Q: The target is a RelE/ParE family toxin from a Chryseobacterium type II toxin-antitoxin system: MKSAVNMLIEITEKAEQDLEKIDEYLLNRWNNKVLINFYDQLESVLENIASGKIVYQSFENSDYSKVLISKHNTLVYHKSLEKITILRIINNFQSEEKKKL

The starting antibody Fv is: VH: EVQLQESGPSLVKPSQTLSLTCSVTGDSIRSNGASWIRKFPGNKLEYMGYIKEDGGTNYHPSLKSRISITRDTSKNQHYLQLSSVTTEDTATYYCANGIGKYWGEGTLVTVSA VL: DIVLTQSPATLSVTPGDSVSLSCRASQSINKLIHWYQQKSHESPRLLIKYYRFLQSGIPSRFSGSGSGTDFTLSINSVETEDFGMYFCQQIDDDTYTFGGGTKLEIK

Where do they meet?

A: Mainly along the toxin's helices, where acidic E16, E20, D23, E24 and E43 accompany hydrophobic I36, Y39, L42 and L46, and at a strand carrying I9 and I11. Numbering is sequential along each chain. All structures and binding effects here are computed and would need confirming by experiment.

Q: What does light-chain K49→A + D94→I do?

A: It is predicted to bind worse. Alanine gives up the lysine's salt bridge to target D23 and its packing against L19, while position 94 loses only a marginal contact. The pose also shifts, so the cause is uncertain.

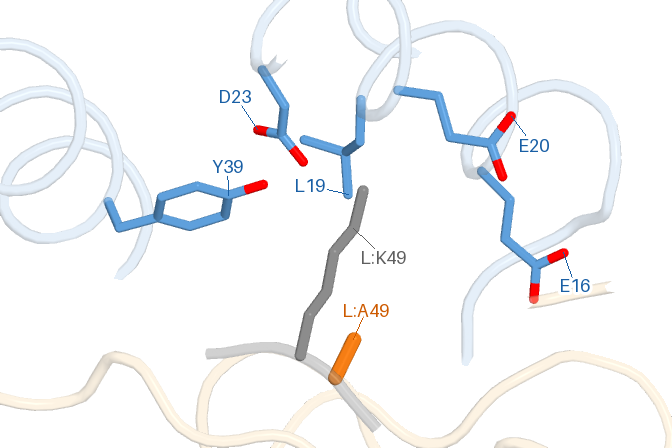
Light-chain K49→A, with the old side chain gray, the new one orange, and target residues including L19, E20 and D23 blue. Here and below, any dashes link polar atoms that lie close in one sampled model; a bond that most other predictions lack is treated as absent in the text.

Q: And heavy-chain I99→T + light-chain L54→P?

A: That is a far better predicted binder and becomes the parent sequence. Threonine keeps isoleucine's packing against target E20, D23 and E24 and adds a hydrogen bond to E20; a hydroxyl plausibly suits these acidic surroundings. Proline rests on target I9, whereas leucine only grazed I11 and E16. Either mutation, or both, could be responsible.

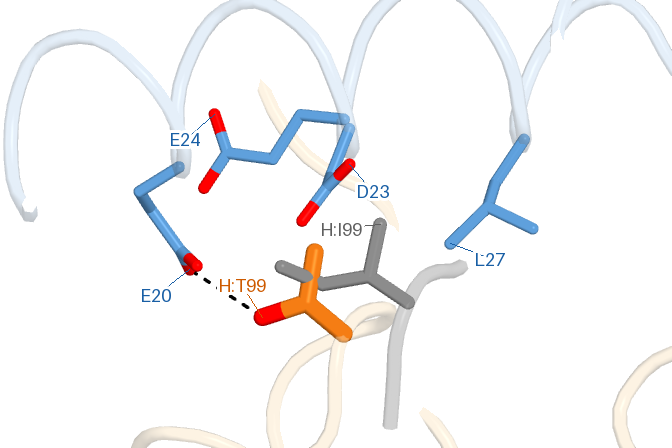
Heavy-chain I99→T among target E20, D23, E24 and L27.

Q: How does light-chain Y51→T + D94→G compare with that parent?

A: Predicted binding is about the same, so the parent stays. The tyrosine's hydrogen bond and packing with target E43 disappear, as does the aspartate's contact with W30. Apparently these are dispensable.

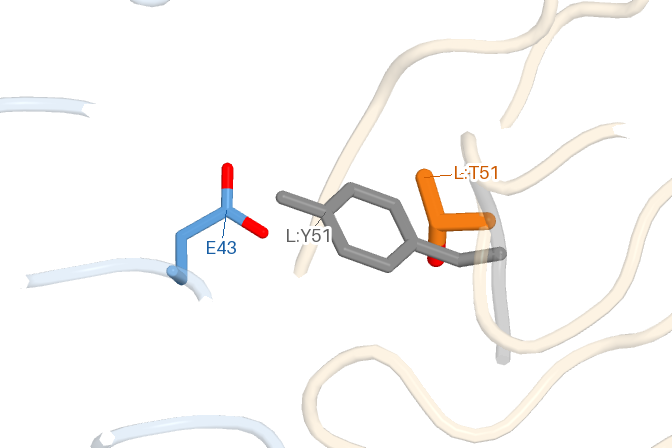
Light-chain Y51→T beside target E43.

Q: What about heavy-chain E53→D + light-chain Y51→T?

A: It is level by the score and is not kept. The shorter aspartate preserves the salt bridge to target R29 and adds a backbone hydrogen bond with N28. Threonine again lets go of target E43.

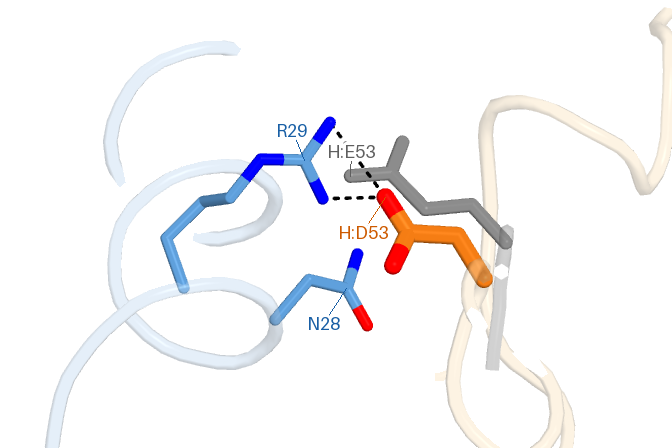
Heavy-chain E53→D near target N28 and R29.

Q: What happens with heavy-chain N32→K + light-chain D94→Q?

A: The pair is predicted to bind better, and both mutations carry forward. Where asparagine hardly reached target E24, lysine packs against it and forms a salt bridge. Glutamine loses the contact with target W30 in this model, while heavy-chain Y50 gains a hydrogen bond to N28. Charge pairing is a plausible explanation, though the lysine is not tested alone.

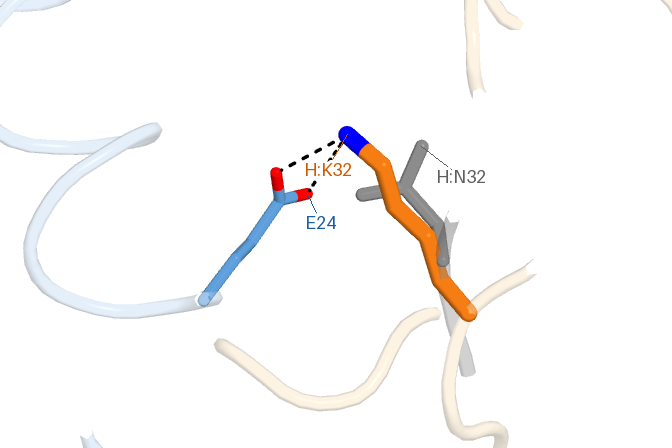
Heavy-chain N32→K beside target E24.

Q: And the round with light-chain K49→R + R52→H?

A: It is inferior by the score. Arginine at 49 retains the lysine's salt bridges to target E20 and D23. Histidine at 52 loses hydrogen bonds to the target backbone at A4 and M7, leaves I9, and trades a salt bridge to E43 for a hydrogen bond. Those losses may matter, but so may the bulkier residue at 49.

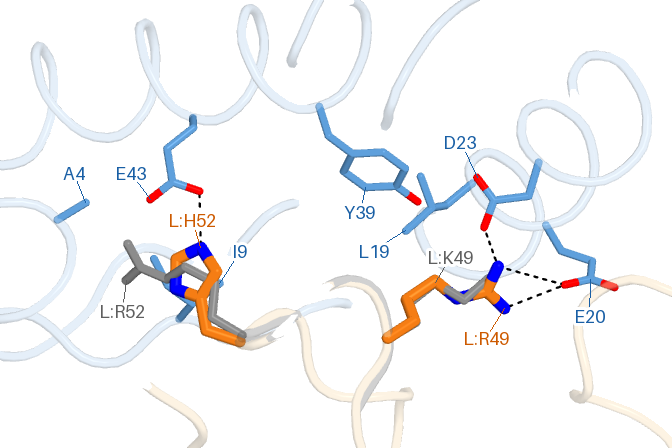
Light-chain K49→R + R52→H with target residues including A4, I9, E20, D23 and E43.

Q: What if the pair is light-chain K49→R + P54→T?

A: This too is a poorer predicted binder. Arginine keeps the salt bridges, but threonine only brushes target I9, where proline sat closely. Light-chain R52 also leaves I9, and light-chain S56 loses its I11 contact and a hydrogen bond to E16. A loosened loop could explain this, although both rounds share K49→R.

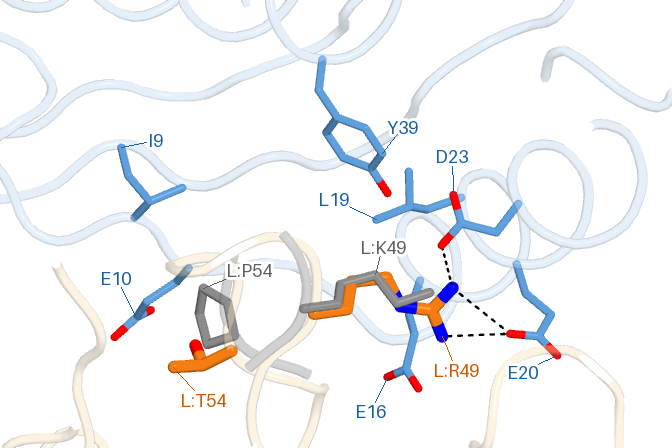
Light-chain K49→R + P54→T near target I9, L19, E20 and D23.

Q: How does heavy-chain E53→D + light-chain R52→M fare?

A: It is superior by the score and becomes the parent sequence. Methionine replaces arginine's hydrogen bonds, salt bridge and I9 contact with packing against target V5 and E43. Aspartate restores a salt bridge to target R29 that the previous parent lacked. Since E53→D brought no gain in its earlier pairing, nonpolar packing at 52 may be what helps, but the backgrounds differ.

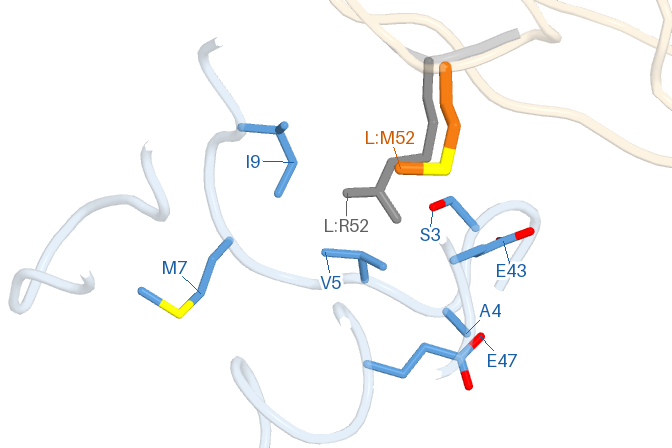
Light-chain R52→M among target residues including V5, M7, I9 and E43.

Q: What comes of light-chain I91→T + Q94→F?

A: Predicted binding hardly moves, and neither is kept. Threonine gains a backbone hydrogen bond with target N32, which isoleucine only skimmed. Phenylalanine makes no lasting contact, whereas glutamine lies against target W30 in this parent.

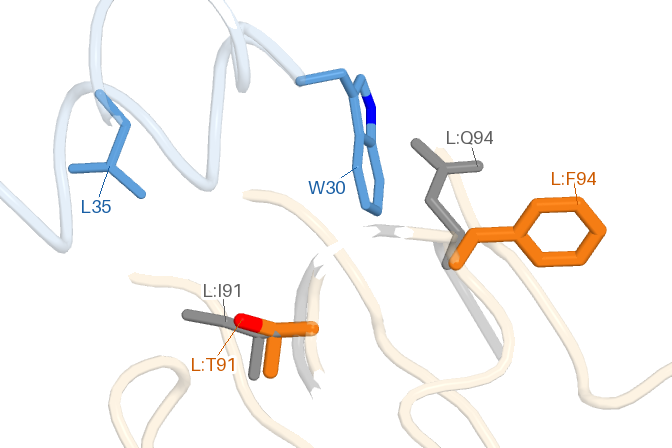
Light-chain I91→T + Q94→F with target W30 and L35.

Q: And heavy-chain T99→S + light-chain Q94→P?

A: This variant is predicted to bind worse. Serine keeps the hydrogen bond to target E20 but, lacking threonine's methyl group, stops packing against E20, D23, E24 and L27. Light-chain positions 94 and 96 both lose target W30. A hydroxyl alone may be insufficient at 99, though proline could share the blame.

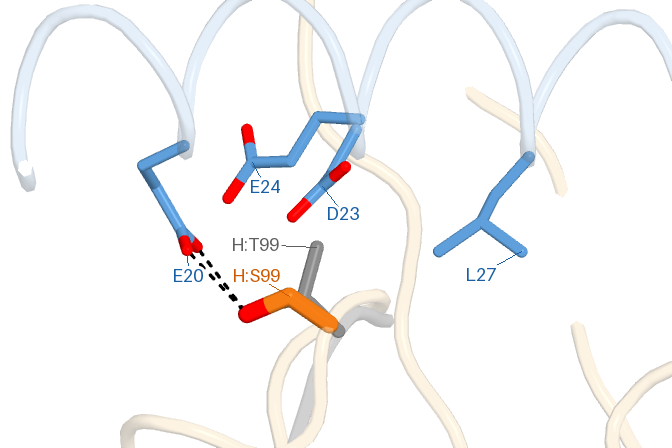
Heavy-chain T99→S among target E20, D23, E24 and L27.

Q: What does heavy-chain N97→S + light-chain S56→Y give?

A: A comparable predicted binder, so the parent stands. Tyrosine extends the packing at 56 to target T12 but keeps only the backbone hydrogen bond with E16. Position 97 loses its hydrogen bond to target E20, and heavy-chain K32 its salt bridge to E24. Gains and losses may cancel.

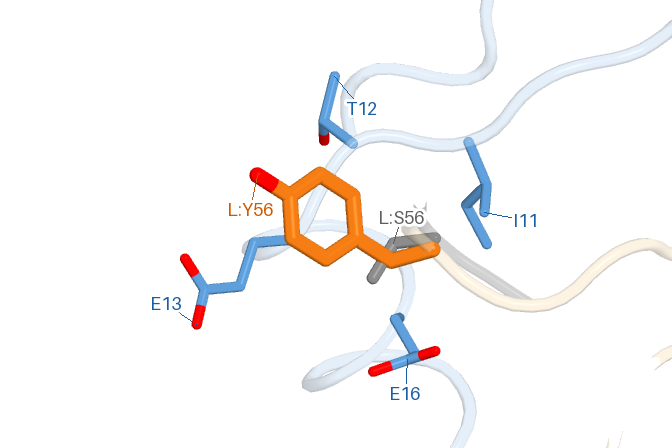
Light-chain S56→Y beside target I11, T12, E13 and E16.

Q: How about heavy-chain D53→I + light-chain S56→H?

A: By the score it roughly ties with the parent, which stays. Isoleucine holds on to target N28 but cannot form the R29 salt bridge. Histidine exchanges serine's side-chain hydrogen bond to target E16 for bonds to the backbone of I11 and E13. Both positions seem tolerant.

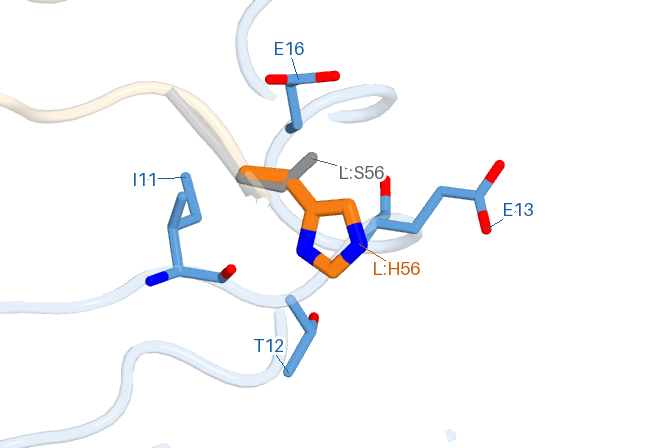
Light-chain S56→H beside target I11, T12, E13 and E16.

Q: What is the effect of heavy-chain K52→L + light-chain Y50→W?

A: The result is a poorer predicted binder. Leucine cannot donate lysine's hydrogen bond to the target N28 backbone and loses W30, while neighbouring heavy-chain D53 also leaves N28. Tryptophan keeps target Y39 and adds I36, but forfeits tyrosine's hydrogen bond to D40. Lost polar contacts on either chain could account for it.

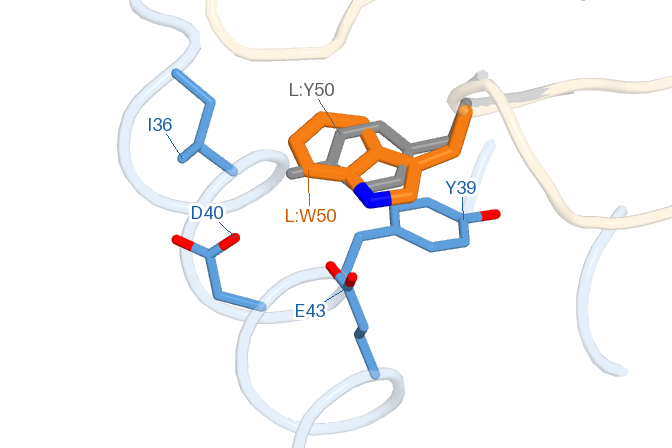
Light-chain Y50→W near target I36, Y39, D40 and E43.

Q: And heavy-chain D53→N + light-chain F53→R?

A: It is predicted to bind far worse. Phenylalanine nestles against target Y39, L42, E43 and L46; arginine instead lies against I11 and L19, forming salt bridges with E16 and D23 and a hydrogen bond to Y39. These probably cannot repay vacating the hydrophobic patch. Asparagine also loses the target R29 salt bridge, though that loss was tolerated with isoleucine.

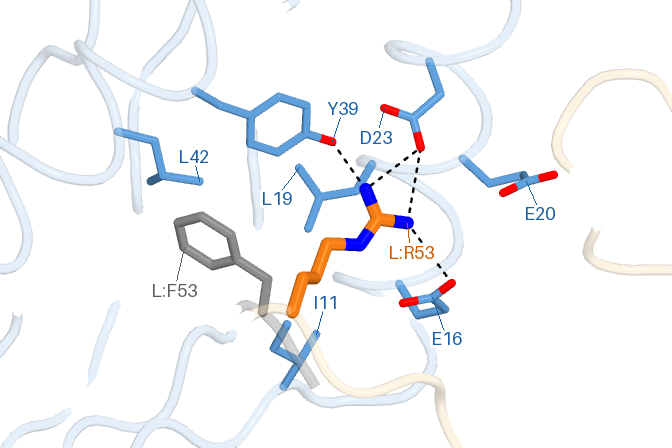
Light-chain F53→R among target residues including E16, L19, D23, Y39 and L42.

Q: What about light-chain D92→S + D93→E?

A: Predicted binding is essentially unchanged, and the parent is retained. Position 92 bonds to target N32 through its backbone, which serine does too, and either acid at 93 scarcely reaches N32.

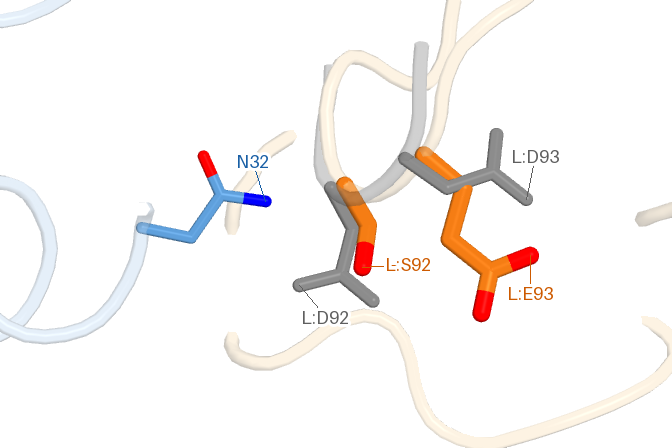
Light-chain D92→S + D93→E beside target N32.

Q: Which design is best overall?

A: The one with heavy-chain N32→K + E53→D + I99→T and light-chain R52→M + L54→P + D94→Q. It is predicted to bind far better than the start, with a confidently modelled interface.

Its sequence is: VH: EVQLQESGPSLVKPSQTLSLTCSVTGDSIRSKGASWIRKFPGNKLEYMGYIKDDGGTNYHPSLKSRISITRDTSKNQHYLQLSSVTTEDTATYYCANGTGKYWGEGTLVTVSA VL: DIVLTQSPATLSVTPGDSVSLSCRASQSINKLIHWYQQKSHESPRLLIKYYMFPQSGIPSRFSGSGSGTDFTLSINSVETEDFGMYFCQQIDDQTYTFGGGTKLEIK

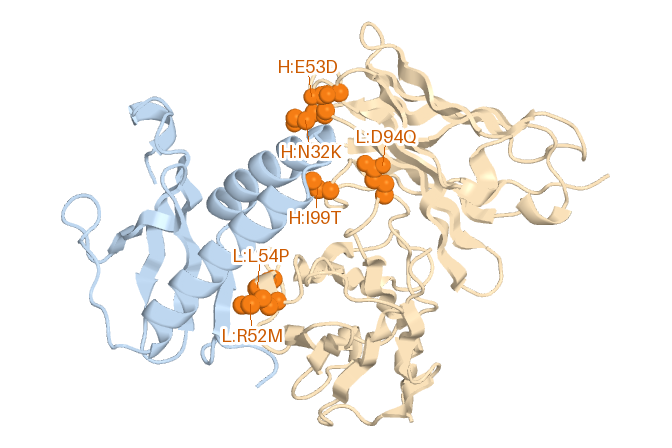
The final complex, with the target pale blue, the binder pale orange and side chains that differ from the start as orange spheres.

Q: What does this target want from a binder?

A: Because the mutations come in pairs, individual preferences are inferences. Facing target E20, D23 and E24, the predictions favor lysines at heavy-chain 32 and light-chain 49, and a side chain that both packs and hydrogen-bonds, like threonine, at heavy-chain 99. They favor nonpolar light-chain M52, F53 and P54 against target V5, I9, Y39, L42 and L46, with hydrogen-bond donors at heavy-chain K52 and light-chain Y50 for target N28 and D40.

Heavy-chain 53 and light-chain 51, 56 and 91 to 93 appear more forgiving. The predictions argue against trimming heavy-chain T99, replacing light-chain K49 even with arginine, and especially exchanging light-chain F53 for a charged residue, however acidic the nearby surface.